Researcher: The target is a 2Fe-2S iron-sulfur cluster binding domain-containing protein from a Desulfurococcaceae archaeon.

Target sequence: MVRVYVDGVEVDVPKGSTVLEAVAKAEREVPTLCYLGGVFSEATCRVCVVKAGGRVVPACAYPVSEGLKVVTEDEELARLRRISLELILASHRVSCWNCFAKSSCRLLGVARRLGVEGLPVCSECPLYGSSCLVARGEPCLGALTVAGCGATCPRSGSPCVGCRGYVSSERVWGEAVANHYRRYLKSLEDLRTAVEFFWTYLPPNLRRYLGGGP

Starting minibinder: QLILKIILRILKIIMKKLKKMMMMIMMNNDDDDDDEDEEEHLRRHKMAMKLFKIKKKLKKMEKKIEKKLKQ

Folding the sequences together gives this model.
């Protein structure tokens, strides 16, 4: 057994345990994204960072040692976790409008916990794929609108009208138009009309994804 | 042909007024105090959707007139 101090709480863990296992035994929580019981690549995301012996380490992969002192939360750790998640989201192809797994998605859960923005309303919507309002031909703005309302309108069967403002990511716009709106809508005319009607201003670099033609 | 151009101009004016009505409904919801209840939010959303449906009908009329002007 190895003695570890987690936020000042003494715990004993088997020799060879990770810091994450010691944190769990101390009944503390650290966000994890790339840790799934040996199924996923460890330490890649670095969302699970803690301070061990004064150094920032990935808790899911860092071994315990006798008398190790672990800090699970401070301002620096919070900032590092958000930066790590933002980097992951920058490379992630957002497809919440068609994702059957979003109700159990670890990425969305960690993003909410860490206060990371930029995801569309579809990340909070229970509808996806063929059950989505867009699949019924309706120009729901959810794929282009900033999440945070809980997808109140689509849950009730009504299209999102963009109350929270547009997502500024060109990557999200490109994916939403190419892989969701164009898949289900006969033309983008109603979508363009909705964007023009519900938003006062949309920058030209985003408007171009909707096309300029009839 | 002149009549069609006049009708087109009137439709554009109506659609501009419709947008202003929608903006007043939605701006009160977005810029006001957060004390608004869910019943009031749903009422505003319902009205905004009614205005949008009218906008779509006017847009269809505009396109029909533009097509006739090309003939």
């Amino acid at each position: 057994m190895v003695r570890v101090y987690v936020d000042g709480v003494e715990v004993d863990v088997p020799k060879g345990s990770t810091v994450l296992e010691a944190v769990a035994k101390a009944e503390r929580e650290v966000p994890t994204l790339c840790y799934l019981g040996g199924v996923f690549s460890e330490a890649t995301c670095r969302v699970c960072v803690v301070k061990a012996g004064g150094r920032v380490v990935p808790a899911c992969a860092y071994p315990v040692s006798e008398g190790l002192k672990v800090v699970t939360e401070d301002e620096e750790l919070a900032r590092l976790r958000r930066i790590s998640l933002e980097l992951i989201l920058a490379s992630h192809r957002v497809s919440c409008w068609n994702c059957f797994a979003k109700s159990s998605c670890r990425l969305l859960g960690v993003a909410r916990r860490l206060g990371v923005e930029g995801l569309p309303v579809c990340s909070e919507c229970p509808l996806y794929g063929s059950s989505c309002l867009v699949a019924r031909g309706e120009p729901c703005l959810g794929a282009l609108t900033v999440a945070g309302c809980g997808a109140t309108c689509p849950r009730s069967g009504s299209p999102c009208v963009g109350c929270r403002g547009y997502v500024s990511s060109e990557r999200v716009w490109g994916e939403a138009v190419a892989n969701h709106y164009r898949r289900y809508l006969k033309s983008l005319e109603d979508l363009r009309t909705a964007v023009e009607f519900f938003w006062t201003y949309l920058p030209p670099n985003l408007r171009r994804y909707l096309g300029g033609g009839p | 042909q002149l009549i069609l151009k006049i009708i087109l101009r009137i439709l554009k004016i109506i659609m501009k007024k419709l947008k202003k009505m929608m903006m007043m409904i939605m701006m009160n919801n977005d810029d006001d105090d957060d004390d608004e209840d869910e019943e009031e939010h749903l009422r505003r959303h319902k009205m905004a959707m009614k205005l949008f449906k009218i906008k779509k009908k006017l847009k269809k009329m505009e396109k029909k007139i533009e097509k006739k002007l090309k003939q």

Modeller: All structures and outcomes here are computed predictions, and none is a measurement of binding.

Researcher: Is the binder mutant K19I+H45Y predicted to be stronger, weaker or unchanged?

Modeller: Much weaker, by prediction. In the starting design, K19 on the first helix lies against target F197 and hydrogen-bonds to the backbone of E196 and W199. H45, on the second helix, fits against target C153, S158 and V161 and hydrogen-bonds to the P159 backbone. The mutant cannot be placed reliably, so its contacts are unknown. Isoleucine lacks lysine's hydrogen-bonding tip and tyrosine may be too large, but either could be responsible. The starting design remains our template.

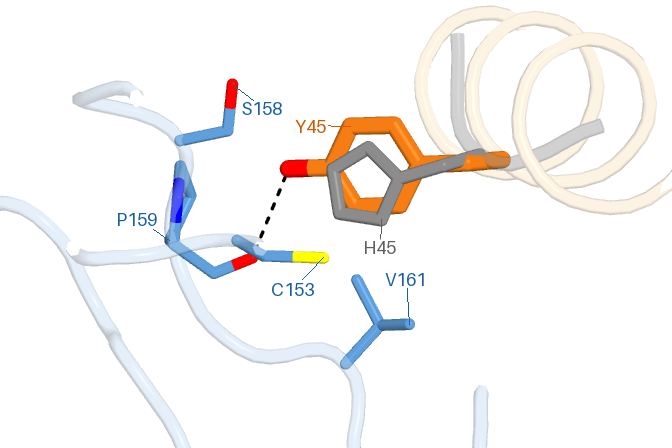
H45Y beside target C153, S158, P159 and V161, with the old side chain gray, the new one orange and target residues blue. Here and below, any dashes link polar atoms that lie close in one sampled model; only those that persist from model to model count as bonds in the text.

Researcher: Tell me plainly whether M22F+K55W helps or harms predicted binding.

Modeller: Neither, really. F22 covers target F197 and F198 as methionine did. W55, on the second helix, keeps lysine's contact with target F197 but trades T193 for E196, while binder F52 loses touch with target P139. The extra bulk seems only to redistribute the packing, and the template stays.

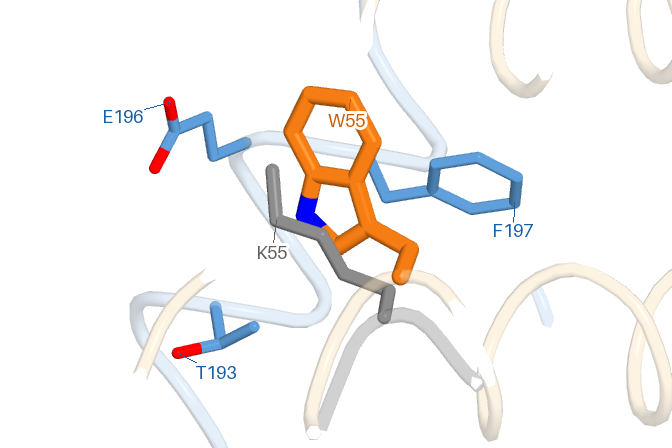
K55W with target T193, E196 and F197.

Researcher: What happens to binding when the binder carries H45N+K60R+K63R?

Modeller: Predicted binding improves. N45 gives up histidine's contact with target V161, but keeps C153 and the P159 backbone bond, and now hydrogen-bonds to S158. A small amide plausibly suits the polar groups of this loop. Farther along the second helix, position 60 has no stable contact before or after, and R63 only grazes target E189, where lysine made a salt bridge. N45 is the likeliest contributor, though it is not isolated. All three substitutions enter the template.

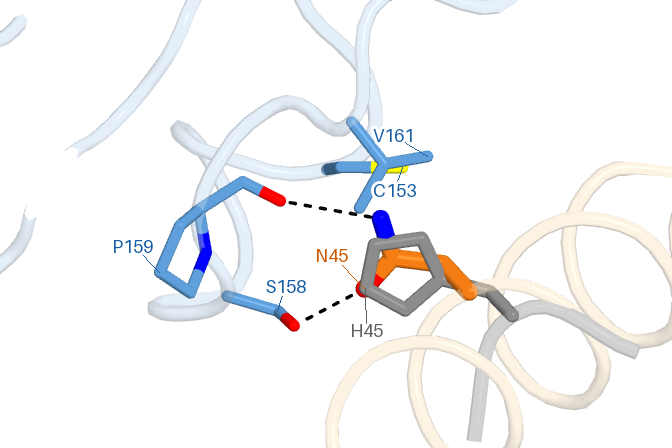
H45N with target C153, S158, P159 and V161.

Researcher: Where does K55F+K56R fall: stronger, weaker or no change?

Modeller: Stronger, in the model. F55 keeps lysine's contacts with target T193 and F197 and adds E196, while R56 preserves the packing and salt bridge with target D190. Binder K59 now rests on target T193 and pairs with E196, although binder L18 leaves F197 and L42 leaves T152. A flat ring may fit this helical face better than a flexible lysine, but the credit belongs to the pair. Both are carried forward.

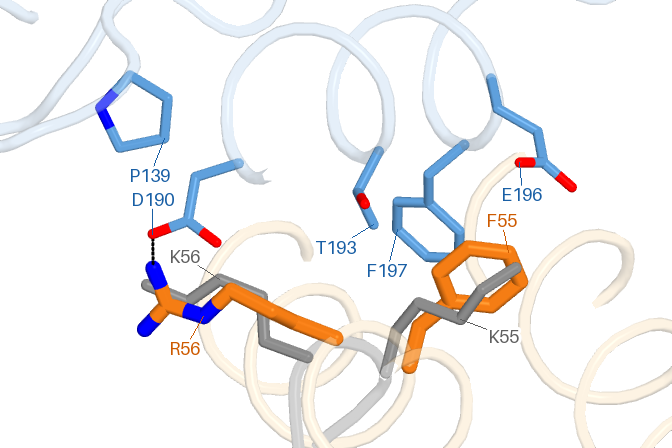
K55F+K56R with target P139, D190, T193, E196 and F197.

Researcher: Does Q1N+F52Y+K67R help or harm?

Modeller: Neither, as predicted. Binder F52 sits on the second helix among target P139, T193, A194, F197 and F198. Tyrosine retains this largely nonpolar seat and adds a hydrogen bond to the D190 backbone, which may merely repay the cost of taking its hydroxyl out of water. Positions 1 and 67 make no lasting target contact in either form. The template is unchanged.

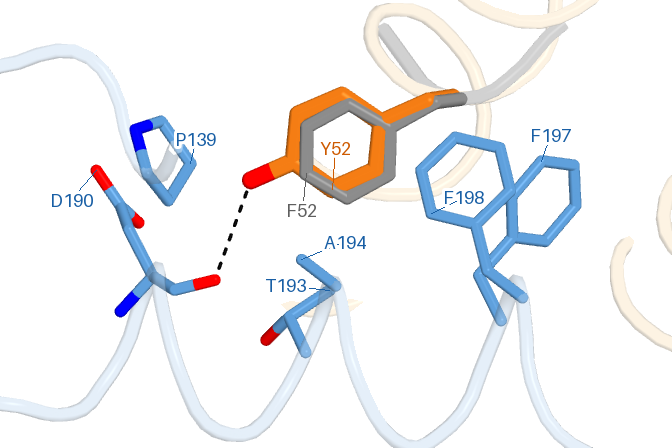
F52Y with target P139, D190, T193, A194, F197 and F198.

Researcher: How does binding respond to D33P+K59R?

Modeller: It is expected to stay level. Position 33, in the loop between the binder's helices, does not engage the target as either residue. R59 keeps lysine's salt bridge to target E196 but loses its packing on T193. Either positive side chain seems to serve, and neither substitution is kept.

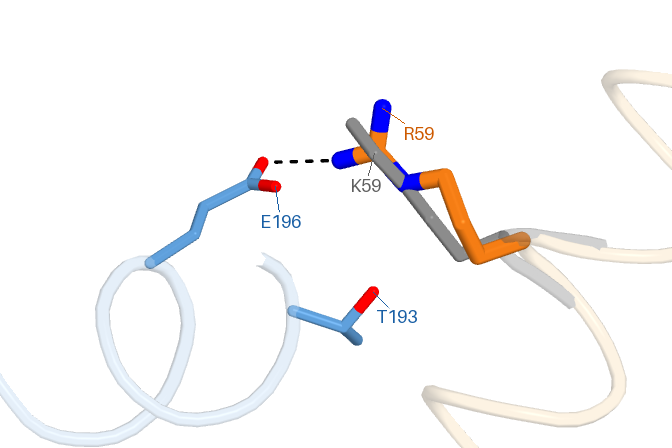
K59R with target T193 and E196.

Researcher: Which bin does E40A+K59R belong in: stronger, weaker or unchanged?

Modeller: Predicted unchanged. Position 40, early in the second helix, has no regular target partner as glutamate or alanine. This time R59 retains both target T193 and the E196 salt bridge, so regaining the T193 contact makes little apparent difference. We keep the template.

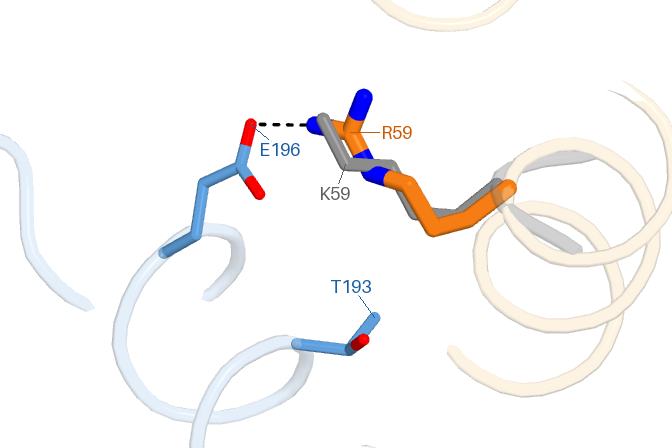
K59R with target T193 and E196.

Researcher: Plainly, is F55E+R63K a help or a harm?

Modeller: A harm to predicted binding. E55 retains target F197 but loses the ring's contacts with T193 and E196, and binder K59 lets go of both too. A negative charge near target E196 may be repelled. K63 keeps the salt bridge to target E189, without the packing that arginine has in the current template. New contacts from binder L18 to target F197, and from M26 to V161 and C163, do not make up the loss. I suspect E55 most, but both substitutions are discarded.

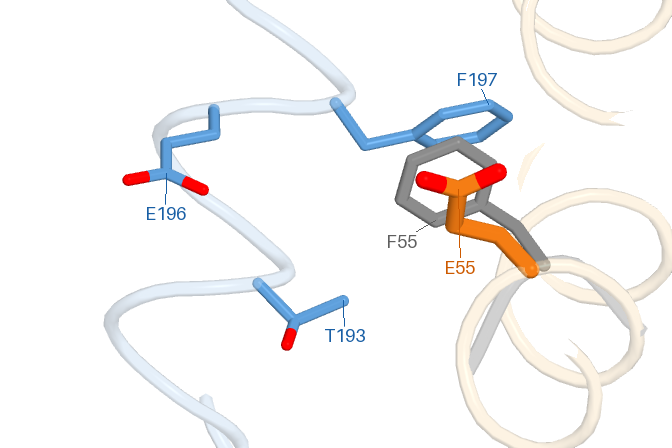
F55E with target T193, E196 and F197.

Researcher: What becomes of binding with F52Y+K59R?

Modeller: It probably holds level, going by the model. Y52 again keeps phenylalanine's packing and bonds to the target's D190 backbone. R59 pairs with target E196 but slips off T193. The ring and the positive charge both survive, which may be why little changes. The template stands.

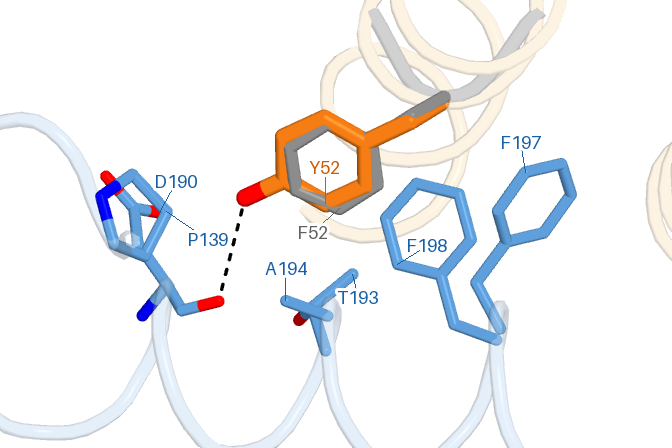
F52Y with target P139, D190, T193, A194, F197 and F198.

Researcher: Sort E36S+K67R for me: stronger, weaker or no change.

Modeller: No predicted change. Neither position 36 in the binder's loop nor 67 near its end holds onto the target, before or after. Binder R63 gains a hydrogen bond to target T193, without evident benefit. Neither substitution is adopted.

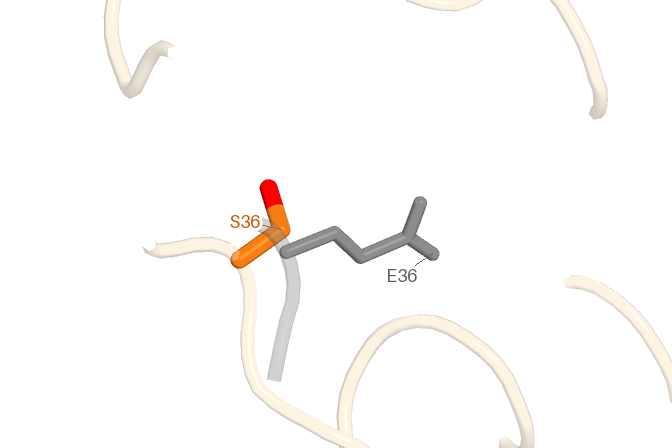
E36S, with no target residue close enough to be drawn.

Researcher: Would F52Y+K67R help binding or harm it?

Modeller: Neither, the prediction says. Position 67 still has no stable partner, so this gives a fairly clean view of Y52. It keeps phenylalanine's contacts and once more reaches the target's D190 backbone. A recurring hydrogen bond need not improve a design, and the template keeps F52.

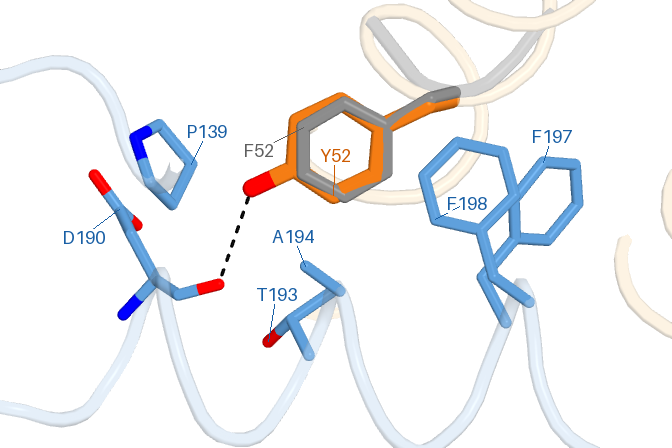
F52Y with target P139, D190, T193, A194, F197 and F198.

Researcher: What happens to binding with I13M+F55Y?

Modeller: Modelled binding stays about level. Position 13, on the first helix, makes no sustained target contact either way. Y55 still lies on target T193 and F197, and replaces phenylalanine's packing against E196 with a hydrogen bond. That looks like an even trade, so the template stays.

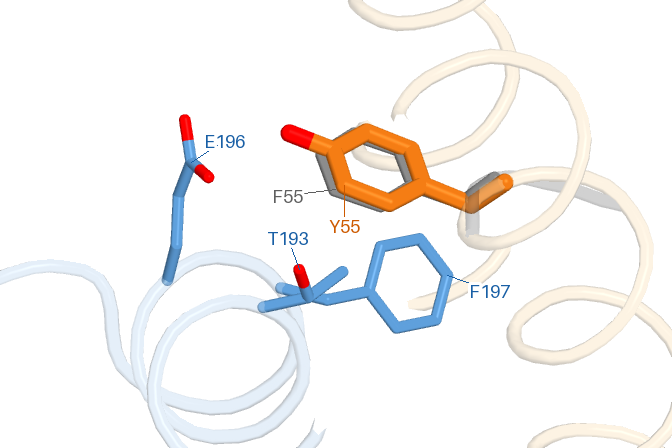
F55Y with target T193, E196 and F197.

Researcher: Is K19Y+M26I stronger, weaker or the same?

Modeller: Predicted weaker. Y19 keeps target F197 and finds a hydrogen bond to T200, but loses lysine's bonds to the E196 and W199 backbone. Later in the first helix, M26 only brushed target V161 and C163, and I26 has no persistent contact. Both mutants that replace K19 fare worse, suggesting that its long reach and amino group matter, though each carries another substitution. This pair is dropped.

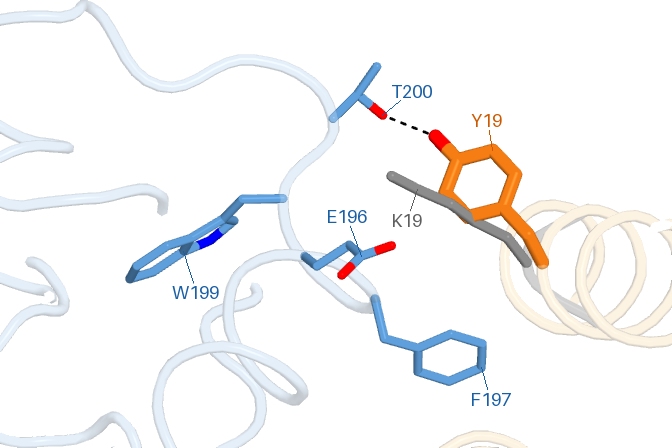
K19Y with target E196, F197, W199 and T200.

Researcher: Tell me whether F52V+R56H helps or harms.

Modeller: It harms predicted binding greatly. V52 still touches target F197 and F198, but loses P139, T193 and A194, probably being too short to fill the ring's space. H56 packs against target D190 and T193, with a hydrogen bond to D190 replacing the salt bridge. Binder K59 loses T193, while binder A48 gains target F198. Either substitution could contribute, and neither is retained.

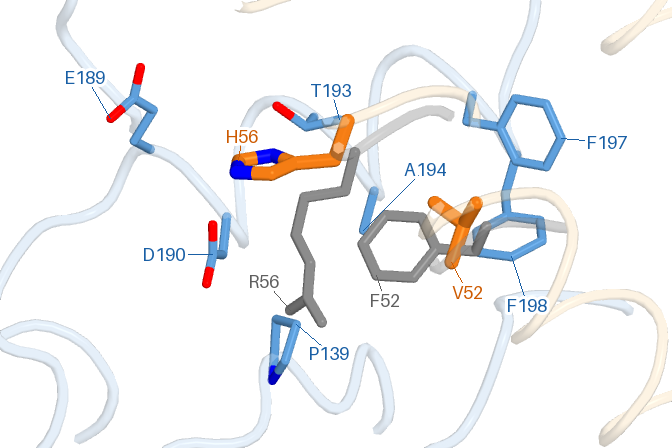
F52V+R56H with target P139, E189, D190, T193, A194, F197 and F198.

Researcher: How does binding fare with L42I+R56Q?

Modeller: It is predicted to stay level. On the second helix, I42 keeps leucine's contact with target S156 and exchanges C153 for T152. Q56 has only a hydrogen bond to target D190, where arginine packed and formed a salt bridge. That charge pair therefore seems dispensable, which points toward V52 as the larger problem in F52V+R56H. The template is unchanged.

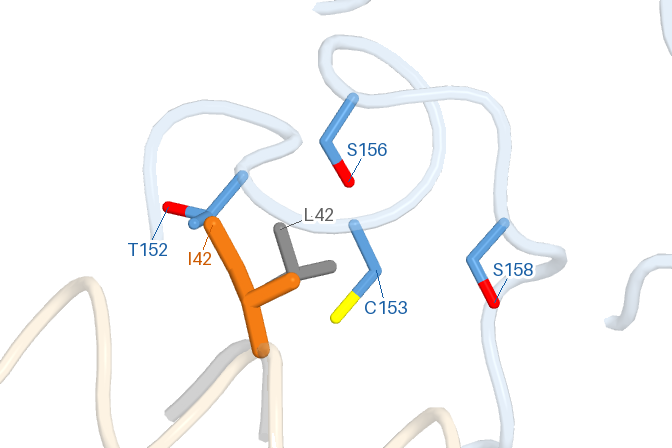
L42I with target T152, C153, S156 and S158.

Researcher: Which design comes out best overall?

Modeller: The one carrying H45N+K55F+K56R+K60R+K63R. It is predicted to bind far better than the start, with a confidently modelled interface. In that complex, R60 also forms a salt bridge with target D190, and R63 with E189.

Final sequence: QLILKIILRILKIIMKKLKKMMMMIMMNNDDDDDDEDEEEHLRRNKMAMKLFKIFRKLKRMERKIEKKLKQ

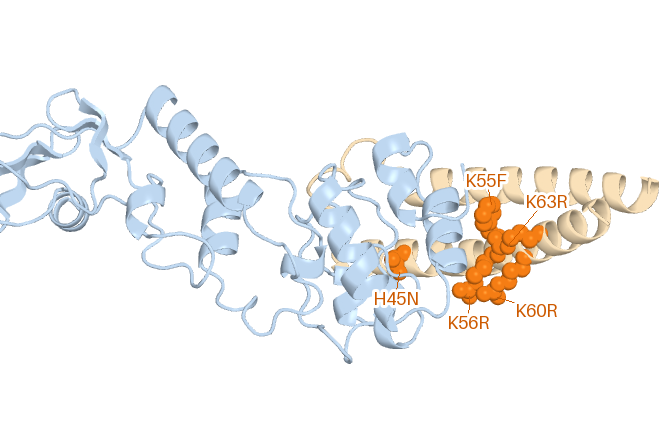
The whole final complex, with the target pale blue, the binder pale orange and side chains that differ from the start as orange spheres.

Researcher: What does this target want from a binder?

Modeller: The predictions favor nonpolar cover over target F197 and F198, with phenylalanine or tyrosine at binder positions 52 and 55, supported by M22, M49 and L51. They favor lysine at 19, reaching the target backbone at E196 and W199, and a small polar residue such as asparagine at 45, bonding to S158 and the P159 backbone. Leucine or isoleucine serves at 42.

Positive side chains at binder 56, 59, 60 and 63 complement target D190, E196 and E189, although 56 tolerates glutamine. Extra bulk at 22, added hydroxyls on the rings and substitutions away from the interface bring no clear predicted gain. With the caution that each came paired with another substitution, the predictions argue against replacing K19, putting tyrosine at 45, shrinking 52 or placing a negative charge at 55.